Q: The target is a DUF3553 domain-containing protein from Pseudomonadota, possibly just one domain, and the binder is a nanobody.

Target: MAVTSRKIAPGAKPKVTRPKKVAAAPAEVEYVSPFSVGTRVTHASFGDGEIAEITKNQLAIRFDNAGSKVILDSFVTRQRS

Starting binder: QVQLQESGGGLVQAGGSLRLSCAASGTISSIDPMGWYRQAPGKEREFVATIEYRGIANYADSVKGRFTISRDNAKNTVYLQMNSLKPEDTAVYYCAVMRRGIIGWNDDGSYWGQGTQVTVSS

Computed backbone of the complex, before any changes:
């Protein structure tokens, strides 16, 4: 806190509250999948399938006509209808 | 056509470190994931690490905490920093570009390098 100022506050009461940025731990970057297990998706080369398992950005997908594959989630979209 | 050139392999004592590099050239998309697989004699090729365009990496459990993958998207070059090496890390290490977002060594359409030998002595 560097601003010459932490003390200027009109109420510099003690507890401060301010402080810690309790939620300020910039923890490691966590990846949250935009998909859920069971979601049906489409891949440009393999067609439609269903997500069986998710590990970070990787989707284990059972495709209707191309078997099971692990696909990076940026390469599929939710199946229309 | 994609060409992959691995470098950085060699002989190292257990506990030591090596850094592998792989430069990709040719018709490659910067969004295609890149990664490393390895194959020890008499064993099936196994996944080591991948990294994709956003910088998100995945590691095999056997190397987590010891290996770090990184990527220079401007050079289409992927690196594998291998620390705390063990004799069981001995293998030929293959660089790969995984087209269509498919993660796996059996997939058609991925491009693979010729491999670089890593040998870890006790």
């Amino acid at each position: 806190m560097a601003v010459t100022s932490r003390k200027i506050a009109p109420g510099a009461k003690p507890k401060v509250t301010r402080p810690k940025k309790v939620a300020a731990a910039p923890a490691e970057v966590e990846y949250v999948s935009p998909f859920s297990v069971g979601t049906r998706v489409t891949h440009a080369s393999f067609g439609d399938g269903e997500i069986a398992e998710i590990t970070k950005n990787q989707l284990a997908i059972r495709f209707d006509n191309a078997g099971s594959k692990v696909i990076l989630d940026s390469f599929v979209t939710r199946q229309r209808s | 056509q994609v060409q992959l050139q691995e470098s950085g392999g060699g002989l190292v004592q257990a506990g030591g470190s090596l850094r592998l590099s792989c430069a990709a050239s040719g018709t490659i998309s910067s969004i295609d994931p890149m990664g490393w697989y390895r194959q020890a004699p008499g064993k099936e090729r196994e996944f080591v690490a991948t990294i994709e365009y956003r910088g998100i990496a995945n590691y095999a459990d056997s190397v987590k905490g010891r290996f770090t993958i990184s990527r220079d998207n401007a050079k289409n070059t992927v690196y594998l920093q291998m620390n705390s090496l063990k004799p069981e890390d001995t293998a030929v290490y293959y660089c790969a570009v995984m087209r269509r977002g498919i993660i796996g060594w059996n997939d058609d359409g991925s491009y693979w390098g010729q491999g670089t030998q890593v040998t870890v002595s006790s």

Where do they meet?

A: The site centers on the target's strand residues K69 to L72 and helical residues D73 to F75, together with Y31, H43, S45, F46 and T55 to Q58. Numbering runs sequentially along each chain, without an antibody scheme. However believable they seem, all structures and binding effects here are computed, not measured. Each mutant is compared with the parent, the best design so far.

Q: What do the binder edits R54P, I56V, N58K and G101D do together?

A: R54 hydrogen-bonds to target Y31 and forms a salt bridge with target D73. I56 rests on target Y31 and N57, N58 contacts target N57 and Q58, and G101 shares a backbone hydrogen bond with target L72. The mutant is far less likely to bind, by the model, so the parent stays. It has no reliable placement, and no single edit can be blamed.

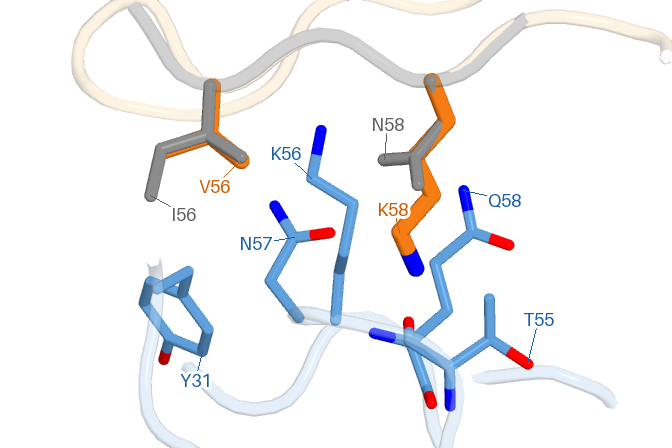
Binder edits N58K and I56V are overlaid on the parent's pose near target Y31, N57 and Q58, with old side chains gray, new ones orange and target residues blue. Dashes in these pictures mark polar contacts in a single prediction; only those that persist from model to model count as bonds in the text.

Q: What about E52D?

A: E52, in CDR2, lies against target L72. Shortening it is predicted to be neutral, and the edit is not kept. D52 hydrogen-bonds to target N57 instead, perhaps an even trade.

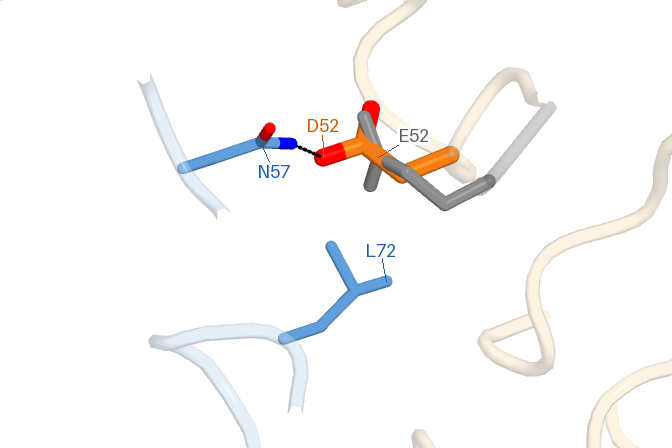
Binder edit E52D is shown with target N57 and L72.

Q: And G101Y?

A: G101, in CDR3, pairs its backbone with that of target L72. Tyrosine is predicted to destabilize the complex greatly and is dropped. No trustworthy pose emerges, possibly because the ring has no room where the backbones meet.

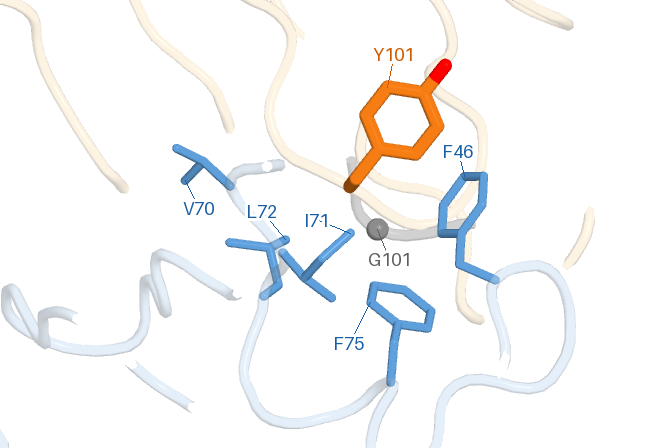
Binder edit G101Y appears among target F46, V70, I71, L72 and F75.

Q: How does G101V compare?

A: It replaces the same glycine opposite target L72 and is predicted to be strongly deleterious, so the parent stands. The binding geometry is uncertain. Valine usually suits extended backbones, but its branched side chain may crowd this one.

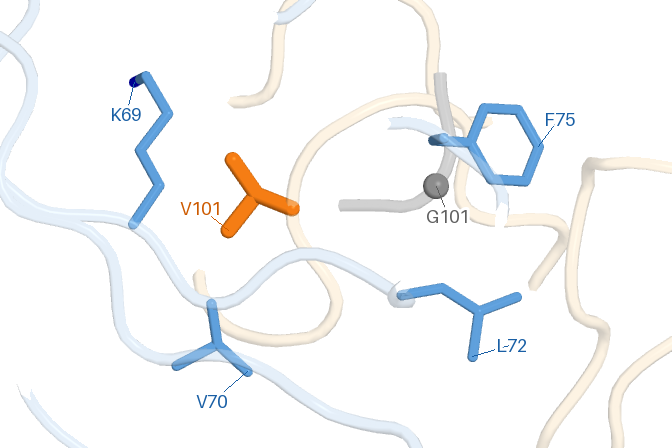
Binder edit G101V is laid onto the parent's pose beside target V70, L72 and F75.

Q: What happens with I56M, G101M and I102Q?

A: I56 touches target Y31 and N57, G101 bonds to target L72, and I102 sits against target F46 and I71. By the model, this mutant is much less likely to bind, and it is set aside. Its contacts cannot be assigned. Losing glycine could suffice, though the other edits may contribute.

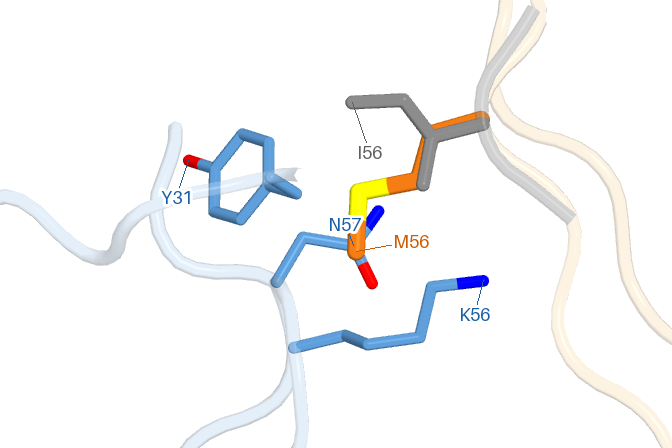
Binder edit I56M is overlaid on the parent's pose near target Y31, K56 and N57.

Q: What about G101S?

A: This puts a small polar side chain on the backbone partner of target L72. It is predicted to destabilize the complex severely and is not retained. The binder's position is unresolved, suggesting that even serine is too large, or that the loop needs backbone angles that favor glycine.

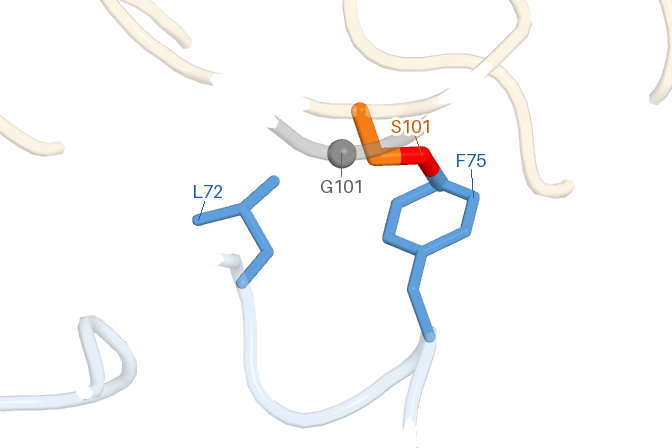
Binder edit G101S is shown beside target L72 and F75.

Q: And G101L?

A: The glycine bonded to target L72 becomes a hydrophobic leucine. The edit is predicted to be highly deleterious, so glycine stays. No dependable complex is modelled; apparently nonpolar neighbors cannot compensate for adding a side chain here.

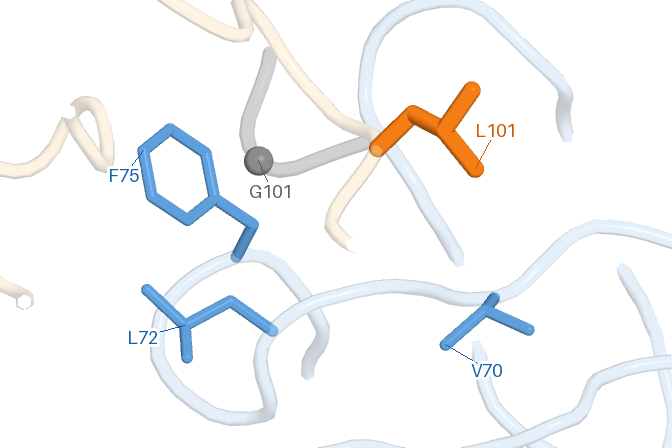
Binder edit G101L is placed on the parent's pose with target V70, L72 and F75.

Q: What does R100D do?

A: R100, in CDR3, makes a backbone hydrogen bond to target H43. Reversing its charge is predicted to stabilize the complex, and this mutant becomes the parent. The bond survives while the binder shifts, with its D32 replacing I31 and P33 against target F75. A shorter side chain, or removal of the positive charge, may suit this spot.

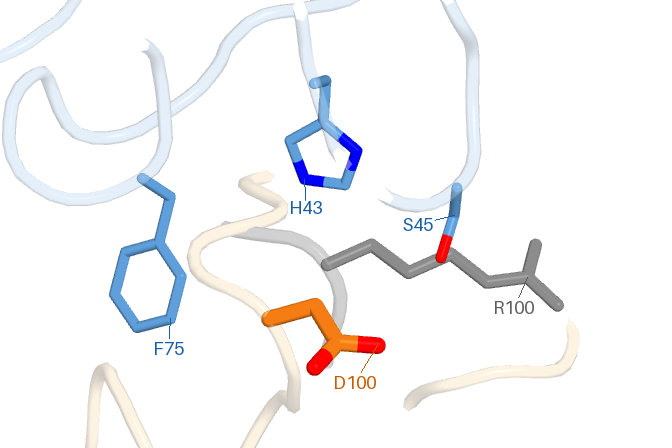
Binder edit R100D is shown near target H43, S45 and F75, with the old binder laid onto the new pose.

Q: How about S30N, T50A, I56L and G101S?

A: S30 has no lasting contact, T50 grazes target Q58, I56 meets target Y31 and N57, and G101 bonds to target L72. The combination is far less likely to bind, by the model, and is discarded. It cannot be placed reliably. G101S is the natural suspect, having done similar damage alone.

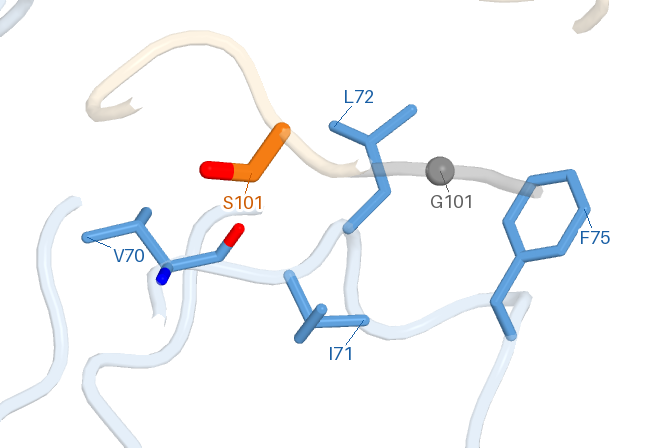
Binder edit G101S is overlaid on the parent's pose by target V70, I71, L72 and F75.

Q: What about D100N with W105F?

A: D100 has the backbone bond to target H43, while W105, also in CDR3, leans on target T4 and I8. The pair is predicted to be beneficial, and both are carried forward. N100 keeps the bond, and F105 makes no persistent contact. These contacts do not explain the gain, and neither edit can take sole credit.

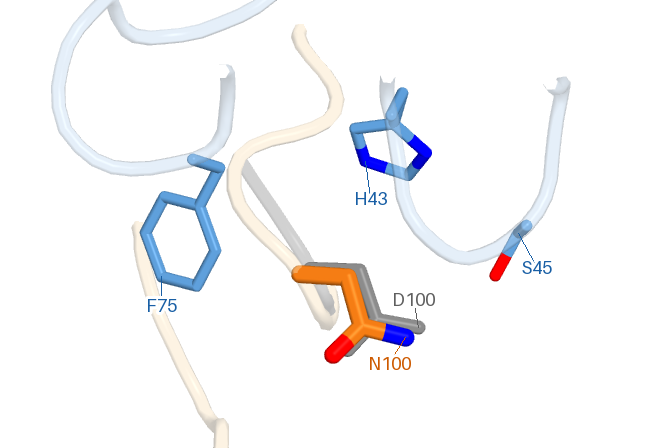
Binder edit D100N appears with target H43, S45 and F75.

Q: And Y53D?

A: Y53, in CDR2, has no regular partner on the target. The edit is predicted to destabilize the complex greatly and is rejected. D53 has no partner either, but the binder moves: N58 gains target Q58, N100 gains target H43 and F46, and D32 leaves target F75. The harm may be indirect.

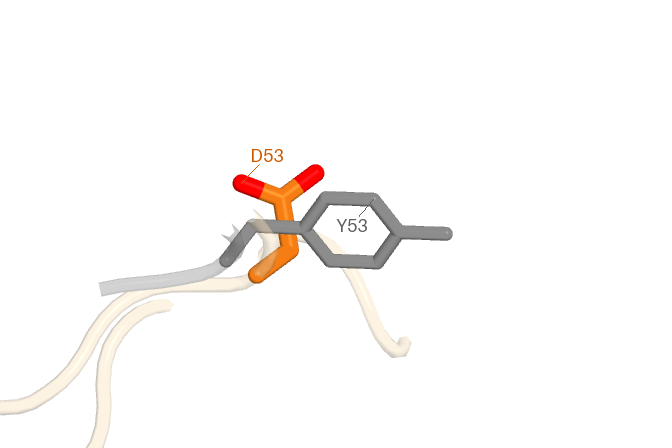
Binder edit Y53D is shown with no target residue close enough to draw.

Q: What does I102L do?

A: In this parent, I102 rests on target F46. The mutant is less likely to bind, by the model, so isoleucine stays. L102 lies against target K69 and I71 instead, and binder I31 replaces D32 on target F75. Leucine's different branching probably reseats the loop.

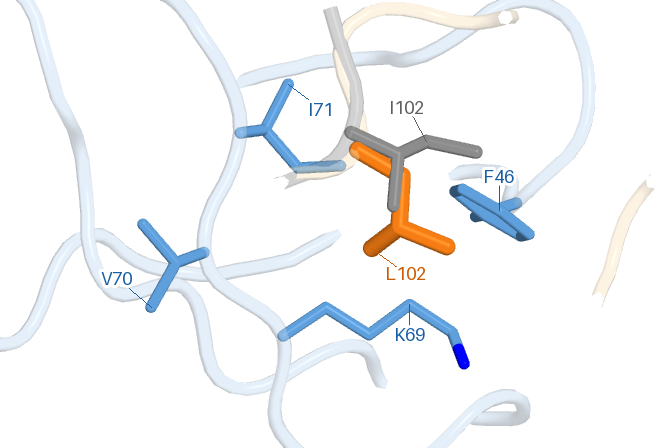
Binder edit I102L is shown among target F46, K69, V70 and I71.

Q: How does E52D fare in this parent?

A: E52 now hydrogen-bonds to target N57 as well as touching target L72. Here the edit is predicted to be strongly deleterious and is not adopted. D52 keeps both contacts, but the binder shifts and its D32 loses target F75. The edit was neutral earlier, so its effect seems to depend on the surrounding sequence.

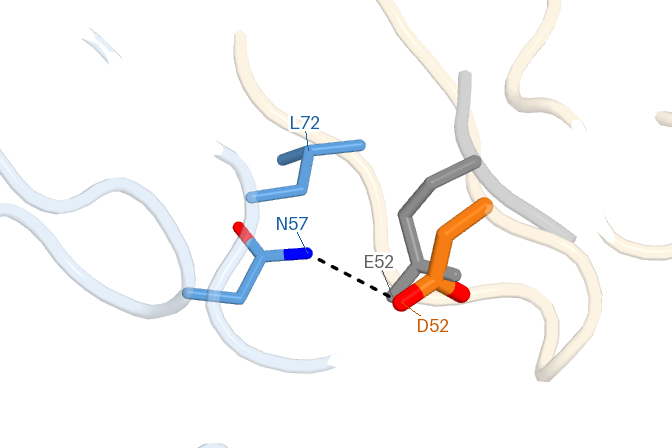
Binder edit E52D appears beside target N57 and L72.

Q: What about D32G?

A: D32, in CDR1, sits against target F75. Removing its side chain is predicted to destabilize the complex markedly, so the parent remains. G32 loses the contact, and binder P33 takes it over. The shift also brings binder E52 near target D73, where like charges may repel.

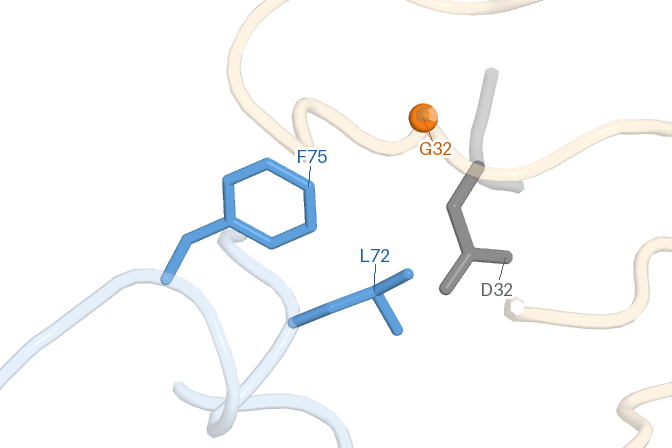
Binder edit D32G is shown with target L72 and F75.

Q: What happens with I31R, M98D and I102L?

A: I31 in CDR1 and M98 in CDR3 lack stable contacts, and I102 touches target F46. By the model, this mutant is far more likely to bind, and it becomes the parent. R31 brushes target L72 and F75, D98 has no steady partner, and L102 meets target K69 and I71. As the binder shifts, P33 replaces D32 on target F75 and N100 hydrogen-bonds to target S45. Since I102L alone was unfavorable, the gain probably needs one or both of its companions.

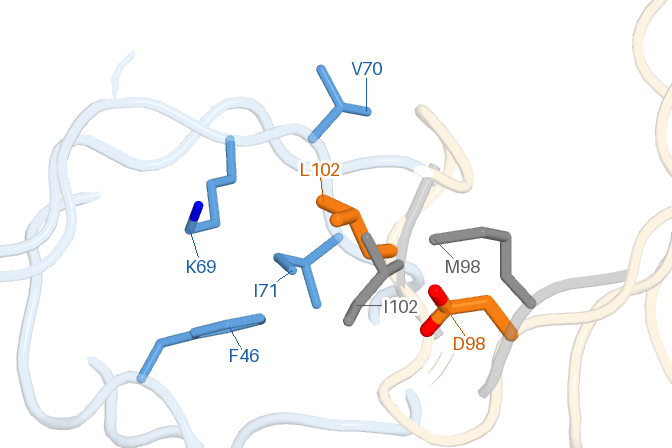
Binder edits I102L and M98D are shown with target F46, K69, V70 and I71.

Q: And D32G in this parent?

A: D32 now only skims target F75. The edit is predicted to be deleterious and is left out. G32 still skims that ring, but binder P33 loses its packing there. Glycine may loosen the loop that positions the proline.

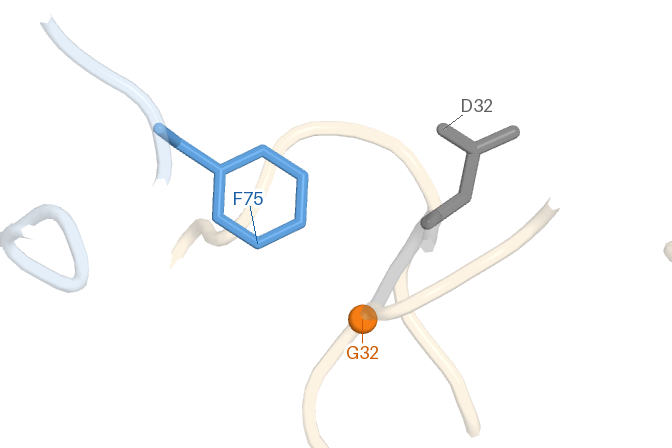
Binder edit D32G appears next to target F75.

Q: How about D32E, G101N, I103V and D107F?

A: D32 and D107 lightly touch target F75 and F46, respectively. G101 pairs with target L72, while I103 contacts target Q58 and V70 and shares a backbone bond with the latter. The set is predicted to destabilize the complex severely and is dropped. No credible pose results, consistent with a need for glycine, although the edits cannot be separated.

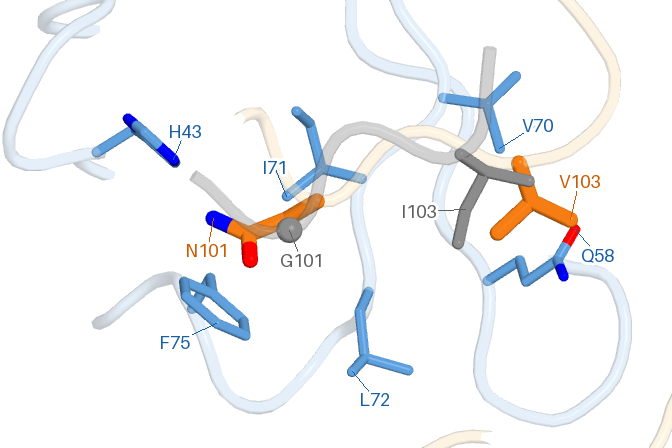
Binder edits I103V and G101N are laid onto the parent's pose near target Q58, V70, L72 and F75.

Q: What does N106G do?

A: N106, in CDR3, makes no sustained target contact. The edit is predicted to be highly deleterious, so asparagine stays. G106 makes none either, and the packing gained elsewhere does not explain the loss. Extra loop flexibility is one possibility.

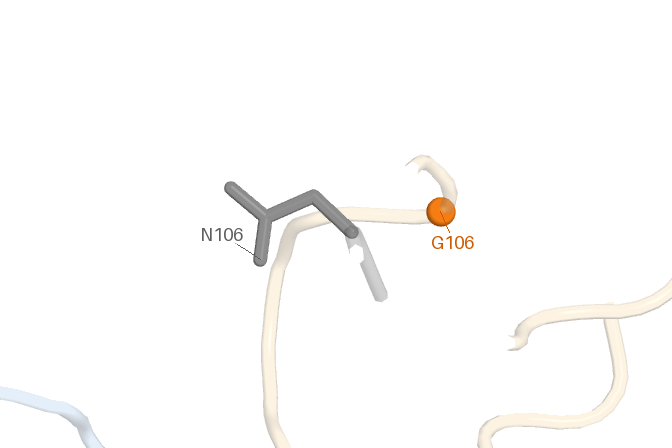
Binder edit N106G is shown without any target residue in drawing range.

Q: What about E52D, Y53D, R99K and D107G?

A: E52 lies against target L72, while Y53, R99 and D107 graze target S74, F75 and F46, respectively. Together the edits are predicted to stabilize the complex, and all are kept. D52 retains target L72 and adds a hydrogen bond to target N57, and binder T50 gains one to target Q58. K99 still grazes target F75, while D53 and G107 have no lasting contacts. The new bonds may help, but no edit is isolated, and E52D and Y53D each hurt an earlier parent.

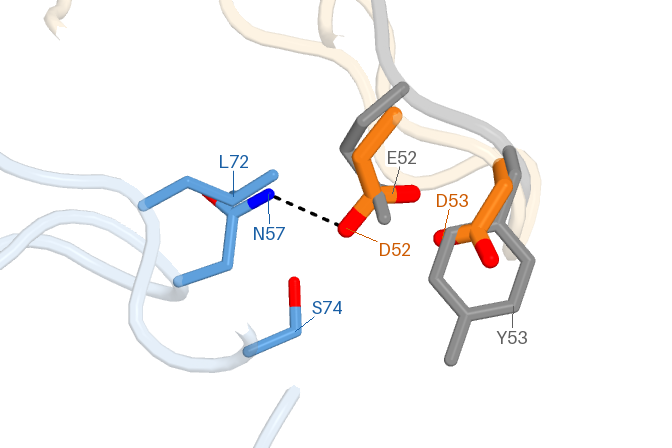
Binder edits E52D and Y53D are shown with target N57, L72 and S74.

Q: Which design is best overall?

A: That last mutant, which is far more likely to bind than the starting design, by the model. It carries I31R, E52D, Y53D, M98D, R99K, R100N, I102L, W105F and D107G.

Final binder: QVQLQESGGGLVQAGGSLRLSCAASGTISSRDPMGWYRQAPGKEREFVATIDDRGIANYADSVKGRFTISRDNAKNTVYLQMNSLKPEDTAVYYCAVDKNGLIGFNGDGSYWGQGTQVTVSS

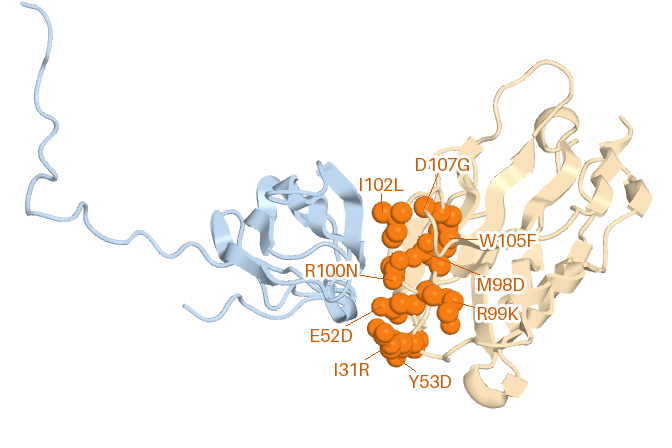
The final complex has the target in pale blue, the binder in pale orange and side chains that differ from the start as orange spheres.

Q: What does this target want from a binder?

A: The predictions favor a CDR3 that pairs backbone to backbone with the target strand, G101 with target L72 and I103 with target V70. Aliphatic side chains at binder positions 102 and 103 cover that strand, and a short polar N100 fits by target H43, S45 and F46.

In CDR2, the favored design offers a positive R54 to target D73 and Y31, a hydrophobic I56 to target Y31, and polar T50, D52 and N58 to target N57 and Q58. In CDR1, R31 and P33 cover target F75. Most of these preferences are inferred from the modelled structure rather than from single edits.

Above all, the predictions argue against replacing binder G101, and also against glycine at binder positions 32 and 106. They favor E52D, Y53D and I102L only in combination with other edits.